Fitting an antibody to a Bacteroidaceae peptidase domain

How does an antibody grip a surface where charged side chains, hydrophobic groups and exposed backbone lie side by side? Each needs a different partner, and each polar group that gets buried must be repaid for the water it loses. That was the problem posed by our target, a Peptidase S24/S26A/S26B/S26C domain-containing protein from Bacteroidaceae.

The target sequence: MKTNLLAFKVTGDSMDDGTRSSFEPGDKLIVQPFSIGDFRNSIGNDLNSFWVIEMKKGVLVRQIVEYANDTIKCHPLNSSEQYTDTFIEIENIVKMYRVMQLQRKPIRYGE

The starting antibody Fv: VH: QITLKESGPTLVKPTQTLTLTCTFSGFSLISDEYGASWIRQPPGKALEWLASILGNNIKAYNPSLKSRLTVTKDTSKNQVVLTMTNMDPVDTATYYCARADDSGFGYWGQGTLVTVSS VL: DIQMTQSPSSLSTSVGDRVTITCRASQDISNDVAWYQQKPGKAPKLLIYDASKLQSGVASRFSGSGSGTDFTFTISSLQPEDVATYFCQQYKDNTDTFGQGTKLEIK

Co-folded model of the target and the binder:
Amino acid sequence: MKTNLLAFKVTGDSMDDGTRSSFEPGDKLIVQPFSIGDFRNSIGNDLNSFWVIEMKKGVLVRQIVEYANDTIKCHPLNSSEQYTDTFIEIENIVKMYRVMQLQRKPIRYGE
Amino acid sequence: QITLKESGPTLVKPTQTLTLTCTFSGFSLISDEYGASWIRQPPGKALEWLASILGNNIKAYNPSLKSRLTVTKDTSKNQVVLTMTNMDPVDTATYYCARADDSGFGYWGQGTLVTVSS
Amino acid sequence: DIQMTQSPSSLSTSVGDRVTITCRASQDISNDVAWYQQKPGKAPKLLIYDASKLQSGVASRFSGSGSGTDFTFTISSLQPEDVATYFCQQYKDNTDTFGQGTKLEIK
């Protein structure tokens, strides 16, 4: 049961591939927080989903494309050479948030 | 292509304050994903971490040097600045900046040698 | 604060030999260890992160293992281009500490 959704503002371009379905700086993501236990139990059946990943030293937005040996493979949609797939051990994660919805700010006239 | 470049004085006198700037290219410090760290290396000696400013703007300092160090970030200039007070000849070293994240230091500047002498 | 004790301080061996370098942390740091290669006049280059993960673009002859307090870096078959100084680094929490380094030479 998903009863506690949060908003997350995208600040970087790691998930911007130029398509309408990717995430641009300034986009808002509606996210559901997951306990680490719930994440471990569900991610194997939810591959290729999008996540906000809170780490000790920063916050990542990634597609999770693989899960094995308590390790996730994290894929950035931006194909620039500065972005590559990375492996993250779940024990190194502070918080996980599943992306449920992308919201883009409507055009505002006369602001 | 991500690059980092240290800039600042190459010669300082004892007791002076050193200010070094790390300028990022190919990556924006506005992003919350990554931060920056400062590491120094005296000639022929080991690497010594000095300070970090992380993607979430938390600052961390080497405890033995904390009273002498300040690290700040200027996202409008895409820069991180290190200030180190009361310089001494033993502080002569190559000073590096590096991009910080949870996977160690994958990107380093070329380093700048700072000599402390009268 | 967390200290990293690296050994040996220097090592001289032959091309094709297996090289092993160790680091010991003063407290449990889980797998928060990286290994770097540094050639004279150059910045360090990241080889291994999270104790055992190979950095992108790094040759497969480099490997790392360990968890907790004892960590090992291995070159499976030493190549001439591997002559360098190697450093371990802990990054538990928000602090960083480097080992003293191991100078690797070829006989």

All structures were predicted, and every effect came from comparing computed interfaces, with nothing measured. Numbering runs sequentially along each chain and follows no antibody scheme.

At the start, the first heavy-chain loop, CDR-H1, lay against target T11, S14, V59, L60 and R62. The other heavy-chain loops gathered around target K56 and K57, while the light chain reached those lysines and target E89 and E91. Each mutant was built from and compared with the template, meaning the best design up to that point.

The first mutant was heavy-chain S31H + N56G. The serine had grazed target T11 and G12, and the asparagine target K56 and K57. The predicted interface after these edits was plausibly less stable. No reliable pose emerged. Added bulk in CDR-H1 or a floppier CDR-H2 could have been responsible, but the two could not be separated.

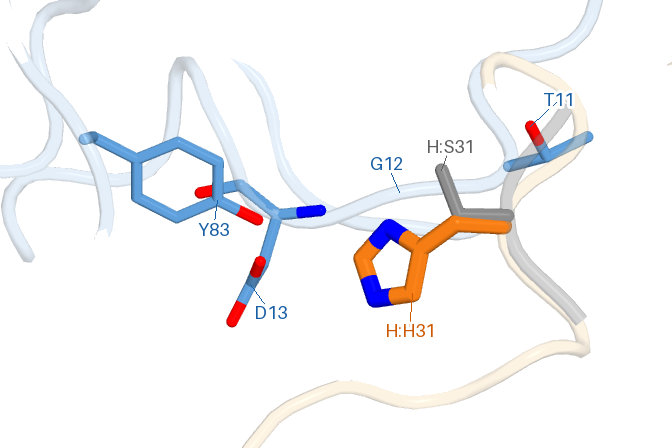
Heavy-chain S31H is overlaid on the earlier pose near target T11, G12 and Y83, with the old side chain gray, the new one orange and target residues blue. Dashes in these pictures mark polar contacts in a single prediction; a bond that most other predictions lack is treated as absent in the text.

Light-chain N94R changed a CDR-L3 asparagine that only brushed target K56 and K57. This edit was expected to improve binding, and it entered the template. The arginine itself made just a glancing contact with target K56, so the contacts did not explain the gain.

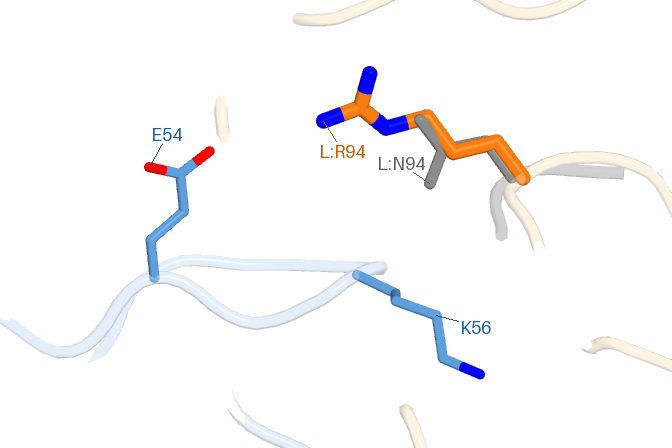
Light-chain N94R is shown near target E54 and K56, with the old binder overlaid on the new pose.

Heavy-chain L54D replaced a CDR-H2 leucine that rested against target K57. With it in place, predicted binding was far weaker than for the template, and the antibody had no dependable placement. An acid beside a lysine might sound attractive, but much of a lysine is hydrocarbon. Leucine probably offered a nonpolar surface that a short, strongly hydrated aspartate could not.

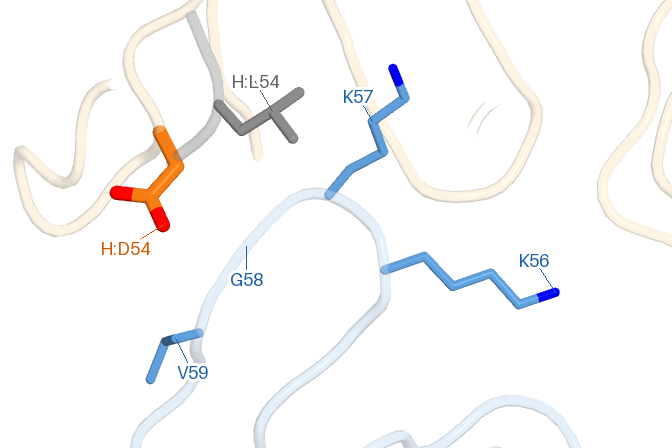
Heavy-chain L54D is shown beside target K56, K57, G58 and V59.

The next mutant was heavy-chain L54D + light-chain K53E. The leucine lay against target K57, while the CDR-L2 lysine, initially paired with target E89, had no steady partner in this template. For this mutant, the modelled interface bound far worse, with no trustworthy pose. Losing the leucine was probably enough, and the charge reversal brought no evident rescue.

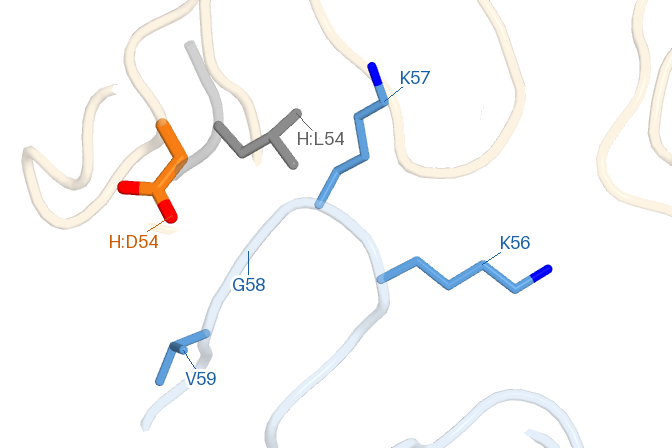
Heavy-chain L54D, one edit of the pair, is shown with target K56 through V59.

Heavy-chain D32E + D102I altered two aspartates. D32, in CDR-H1, had hydrogen-bonded to target T11 and the V59 backbone. D102, in CDR-H3, had lain against target M55, K56 and K57, bonding to the backbone of both lysines. The computed interface was plausibly more stable, and both edits were carried forward.

Heavy-chain E32 kept the old bonds, added others to the backbone of target T11 and G12, and touched target F8 and V59. Heavy-chain I102 settled against target L60, and heavy-chain I30 engaged target T11. Longer reach, a better hydrophobic match or both may have helped.

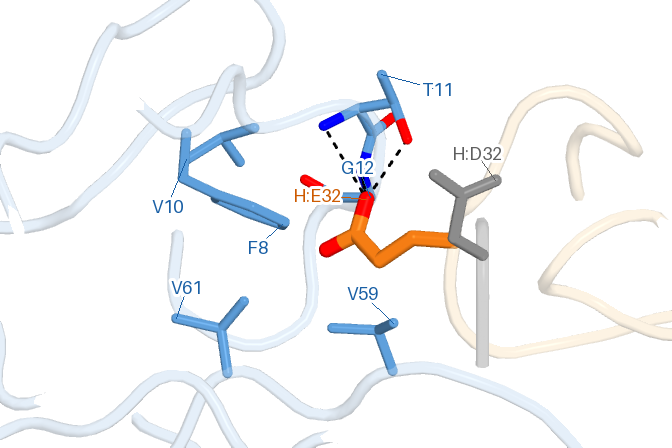
Heavy-chain D32E is shown among target F8, T11, G12 and V59.

Heavy-chain E32D + light-chain D93N shortened that glutamate, with its contacts to target F8, T11, G12 and V59, and neutralized a CDR-L3 aspartate salt-bridged to target K56. The pair was expected to weaken binding greatly. No pose could be trusted. Loss of the salt bridge was a reasonable suspect, although this mutant did not isolate it.

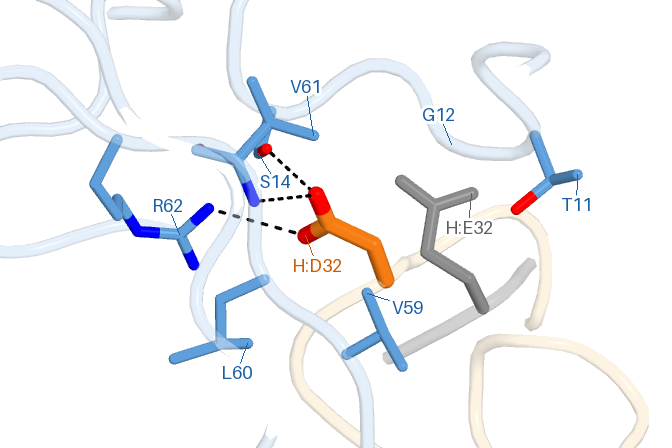
Heavy-chain E32D is shown near target T11, G12, V59 and R62.

Light-chain Y91Q replaced a CDR-L3 tyrosine that lightly touched target K57. With glutamine in place, modelled binding was weaker than for the template. The new side chain skimmed target K56 and K57, so direct contacts explained little. Perhaps the ring had helped support the surrounding loops.

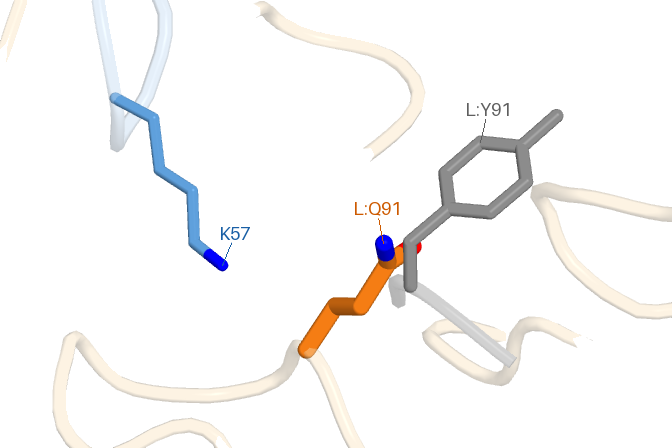
Light-chain Y91Q is shown beside target K57.

Heavy-chain I30S + E32D made two CDR-H1 side chains smaller. The isoleucine had leaned on target T11 and bonded to it through its own backbone, while the glutamate contacted target F8, T11, G12 and V59. For this mutant, the interface was predicted to bind better, and it became the template.

Heavy-chain S30 scarcely reached target T11, but the restored D32 held both T11 and V59. Heavy-chain N56 gained packing and a backbone bond with target K57, and heavy-chain I102 reached target I88. Light-chain K53 lost a bond to target F87, and light-chain D96 its salt bridge to target K57. The benefit may have come from this wider resettling. Aspartate was evidently acceptable at heavy-chain 32, which cast more suspicion on the earlier light-chain D93N.

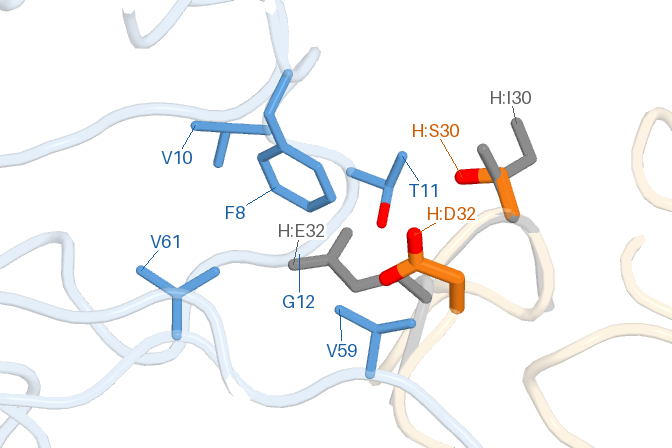
Heavy-chain I30S + E32D is shown with target F8, T11, G12 and V59.

Heavy-chain S30L + L54W enlarged the serine at the fringe of target T11 and the leucine against target K57. The predicted interface was plausibly much less stable, and no convincing pose formed. Tryptophan may have been too large for the leucine's place, though the other edit could also have contributed.

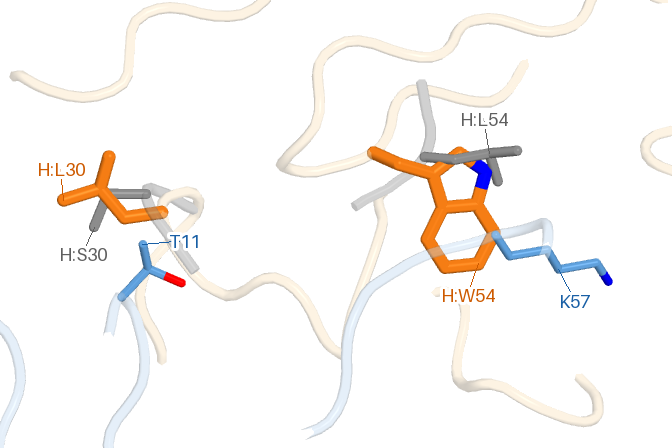
Heavy-chain S30L + L54W is overlaid on the earlier pose beside target T11 and K57.

Heavy-chain D32F + G55H changed the aspartate holding target T11 and V59, and a CDR-H2 glycine bonded backbone to backbone with target K57. These edits were expected to weaken binding sharply, and the pose was uncertain. Phenylalanine cannot make aspartate's side-chain hydrogen bond, and histidine may have obstructed the close approach that glycine allowed.

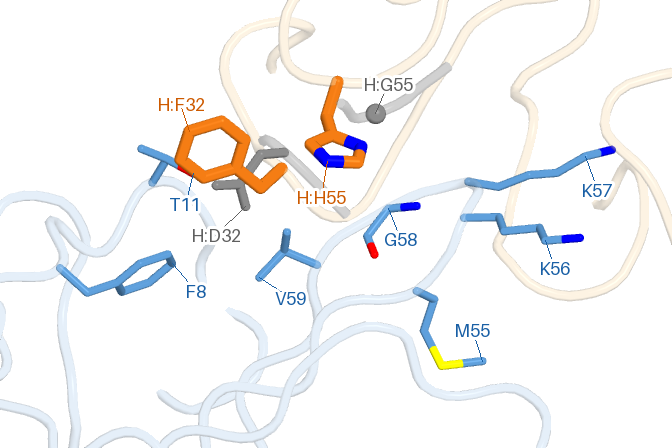
Heavy-chain D32F + G55H is shown with target F8, T11, K57 and V59.

Heavy-chain E33D removed one methylene from a CDR-H1 glutamate that lay on target L60 and formed a salt bridge with target R62. With it in place, computed binding was far weaker than for the template. Both contacts survived, but the pose shifted. Despite some new contacts elsewhere, heavy-chain D32 lost its backbone bond to target T11 and its packing against V59, and heavy-chain I2 left target Q82. The shorter acid seemingly kept its partner by pulling its neighbours out of position.

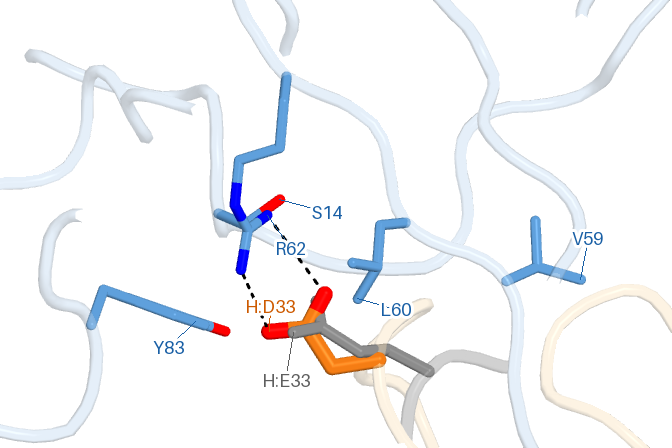
Heavy-chain E33D is shown with target S14, L60 and R62.

Heavy-chain S31R replaced the CDR-H1 serine that grazed target T11 and G12. For this mutant, the modelled interface bound far worse and had no settled arrangement. Together with the earlier histidine mutant, this suggested that a residue making little contact could still have little room to grow.

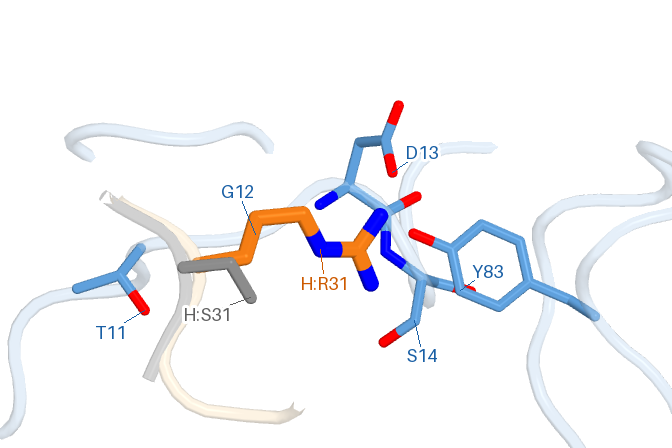
Heavy-chain S31R is overlaid on the earlier pose near target T11, G12, D13 and Y83.

Light-chain D32N neutralized a CDR-L1 aspartate that had paired with target K56 at the start but had no consistent partner in the template. The predicted interface was plausibly as stable as before, and the edit was not kept. The asparagine just brushed target N92, while contacts elsewhere were both gained and lost. The charge appeared dispensable in this setting.

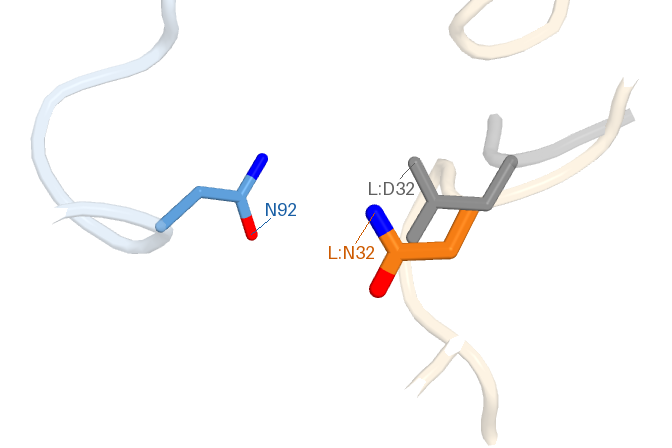
Light-chain D32N is shown beside target N92.

Heavy-chain Y34I replaced a CDR-H1 tyrosine resting against target Y83. It was expected to leave binding about as it was, so the template stood. Isoleucine found no steady partner. Heavy-chain E33 gained a bond to target S14, heavy-chain I102 traded target I88 for K57, and heavy-chain N56 lost its backbone bond to that lysine. These changes may have roughly cancelled.

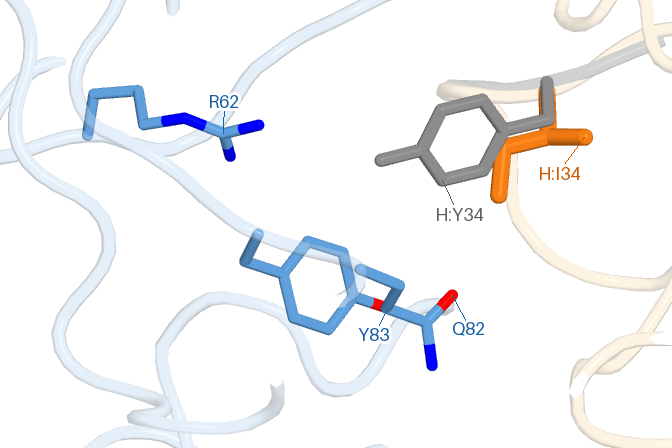
Heavy-chain Y34I is shown with target R62, Q82 and Y83.

Heavy-chain E33D + light-chain R94N shortened the glutamate at target L60 and R62 and removed the arginine, which by now bonded to the backbone of target K56. With both in place, predicted binding was far weaker than for the template, without a credible pose. This agreed with the single edits, which had favored glutamate and arginine at these positions.

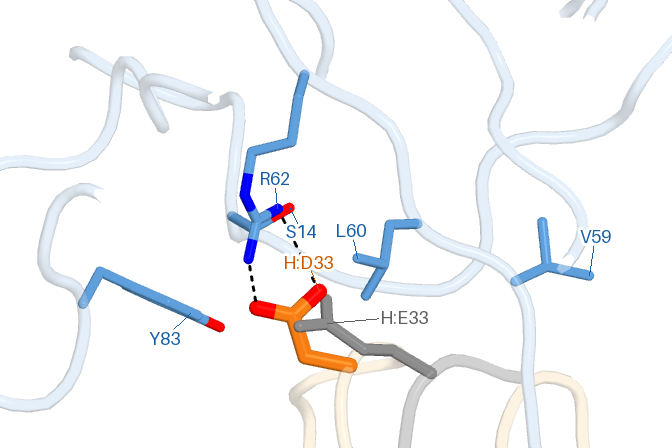
Heavy-chain E33D, one edit of the pair, is shown near target S14, L60 and R62.

Heavy-chain D32Y + G55T changed the aspartate at target T11 and V59 and the glycine bonded to the target K57 backbone. For this mutant, the interface was computed to bind far worse. The tyrosine spread across target F8, V10, T11, V59 and V61, and the threonine touched target G58. Yet the hydrogen bonds from these positions to target T11 and K57 vanished, as did those from heavy-chain N56 to the backbone of target K56 and K57. Extra packing and new polar contacts elsewhere apparently could not repay those losses, though neither edit was tested alone.

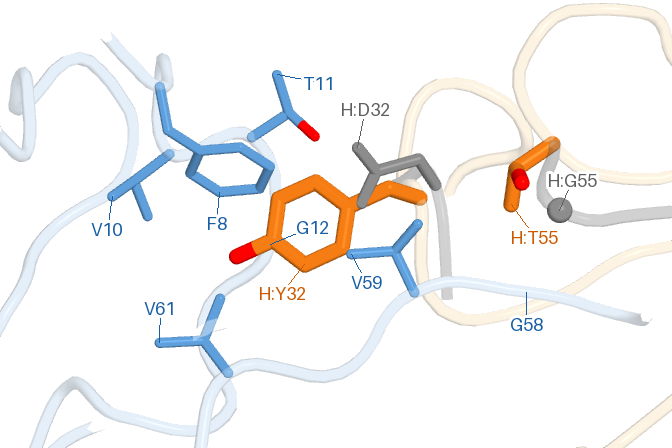
Heavy-chain D32Y + G55T is shown among target F8, V10, T11, G58, V59 and V61.

Light-chain D93R reversed the charge of the CDR-L3 aspartate that formed a salt bridge with target K56 and bonded through its backbone to target K57. The modelled interface was plausibly far less stable, and no reliable pose remained. Arginine probably turned attraction to the lysines into repulsion, consistent with the earlier mutant that removed this acid.

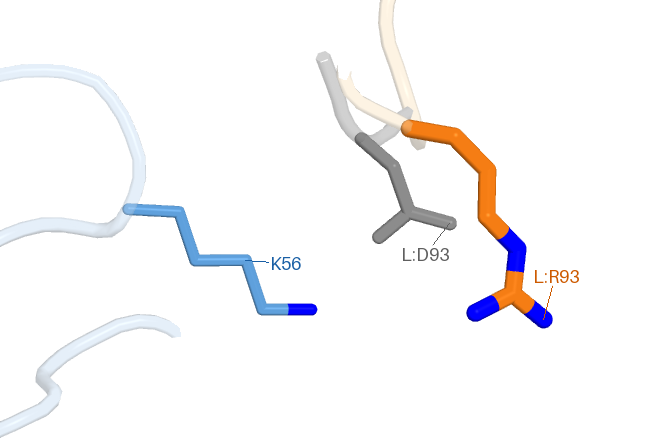
Light-chain D93R is overlaid on the earlier pose beside target K56.

The best design overall carried heavy-chain I30S + D102I and light-chain N94R, with heavy-chain 32 back at its original aspartate. It was predicted to bind far better than the start, with moderate confidence in the modelled interface.

Its sequence: VH: QITLKESGPTLVKPTQTLTLTCTFSGFSLSSDEYGASWIRQPPGKALEWLASILGNNIKAYNPSLKSRLTVTKDTSKNQVVLTMTNMDPVDTATYYCARADISGFGYWGQGTLVTVSS VL: DIQMTQSPSSLSTSVGDRVTITCRASQDISNDVAWYQQKPGKAPKLLIYDASKLQSGVASRFSGSGSGTDFTFTISSLQPEDVATYFCQQYKDRTDTFGQGTKLEIK

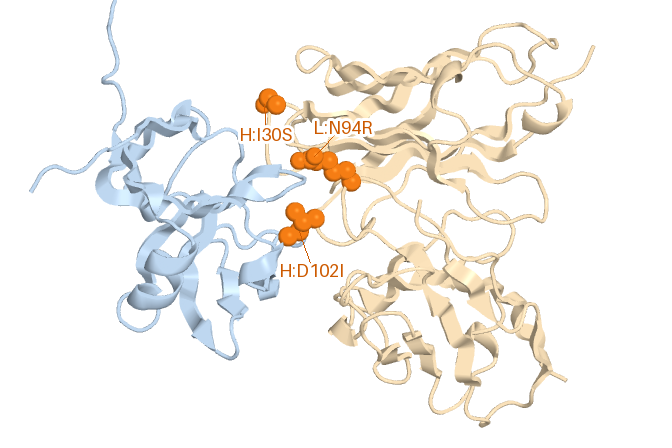
The whole final complex is shown with the target pale blue, the binder pale orange and the side chains that differ from the start as orange spheres.

So what did this target want? In CDR-H1, the predictions favored an acid at heavy-chain 32, either aspartate or glutamate, bonding to target T11 while its backbone paired with V59. At heavy-chain 33 they favored the full length of glutamate, reaching past target L60 to R62. Around the target's K56 and K57, they favored leucine at heavy-chain 54, backbone bonds from heavy-chain G55 and N56, an acid at light-chain 93 and arginine at light-chain 94. Heavy-chain I102, against target M55, L60 and I88, and the small heavy-chain S30 also belonged to the preferred design, though each arrived with another edit.

Heavy-chain 34 and light-chain 32 each tolerated the one substitution tried. The predictions argued against bulk at heavy-chain 31, an acid at heavy-chain 54, a shorter acid at heavy-chain 33 and positive charge at light-chain 93. They also disfavored combining an aromatic ring at heavy-chain 32 with the loss of heavy-chain G55, even when that ring touched more of the target.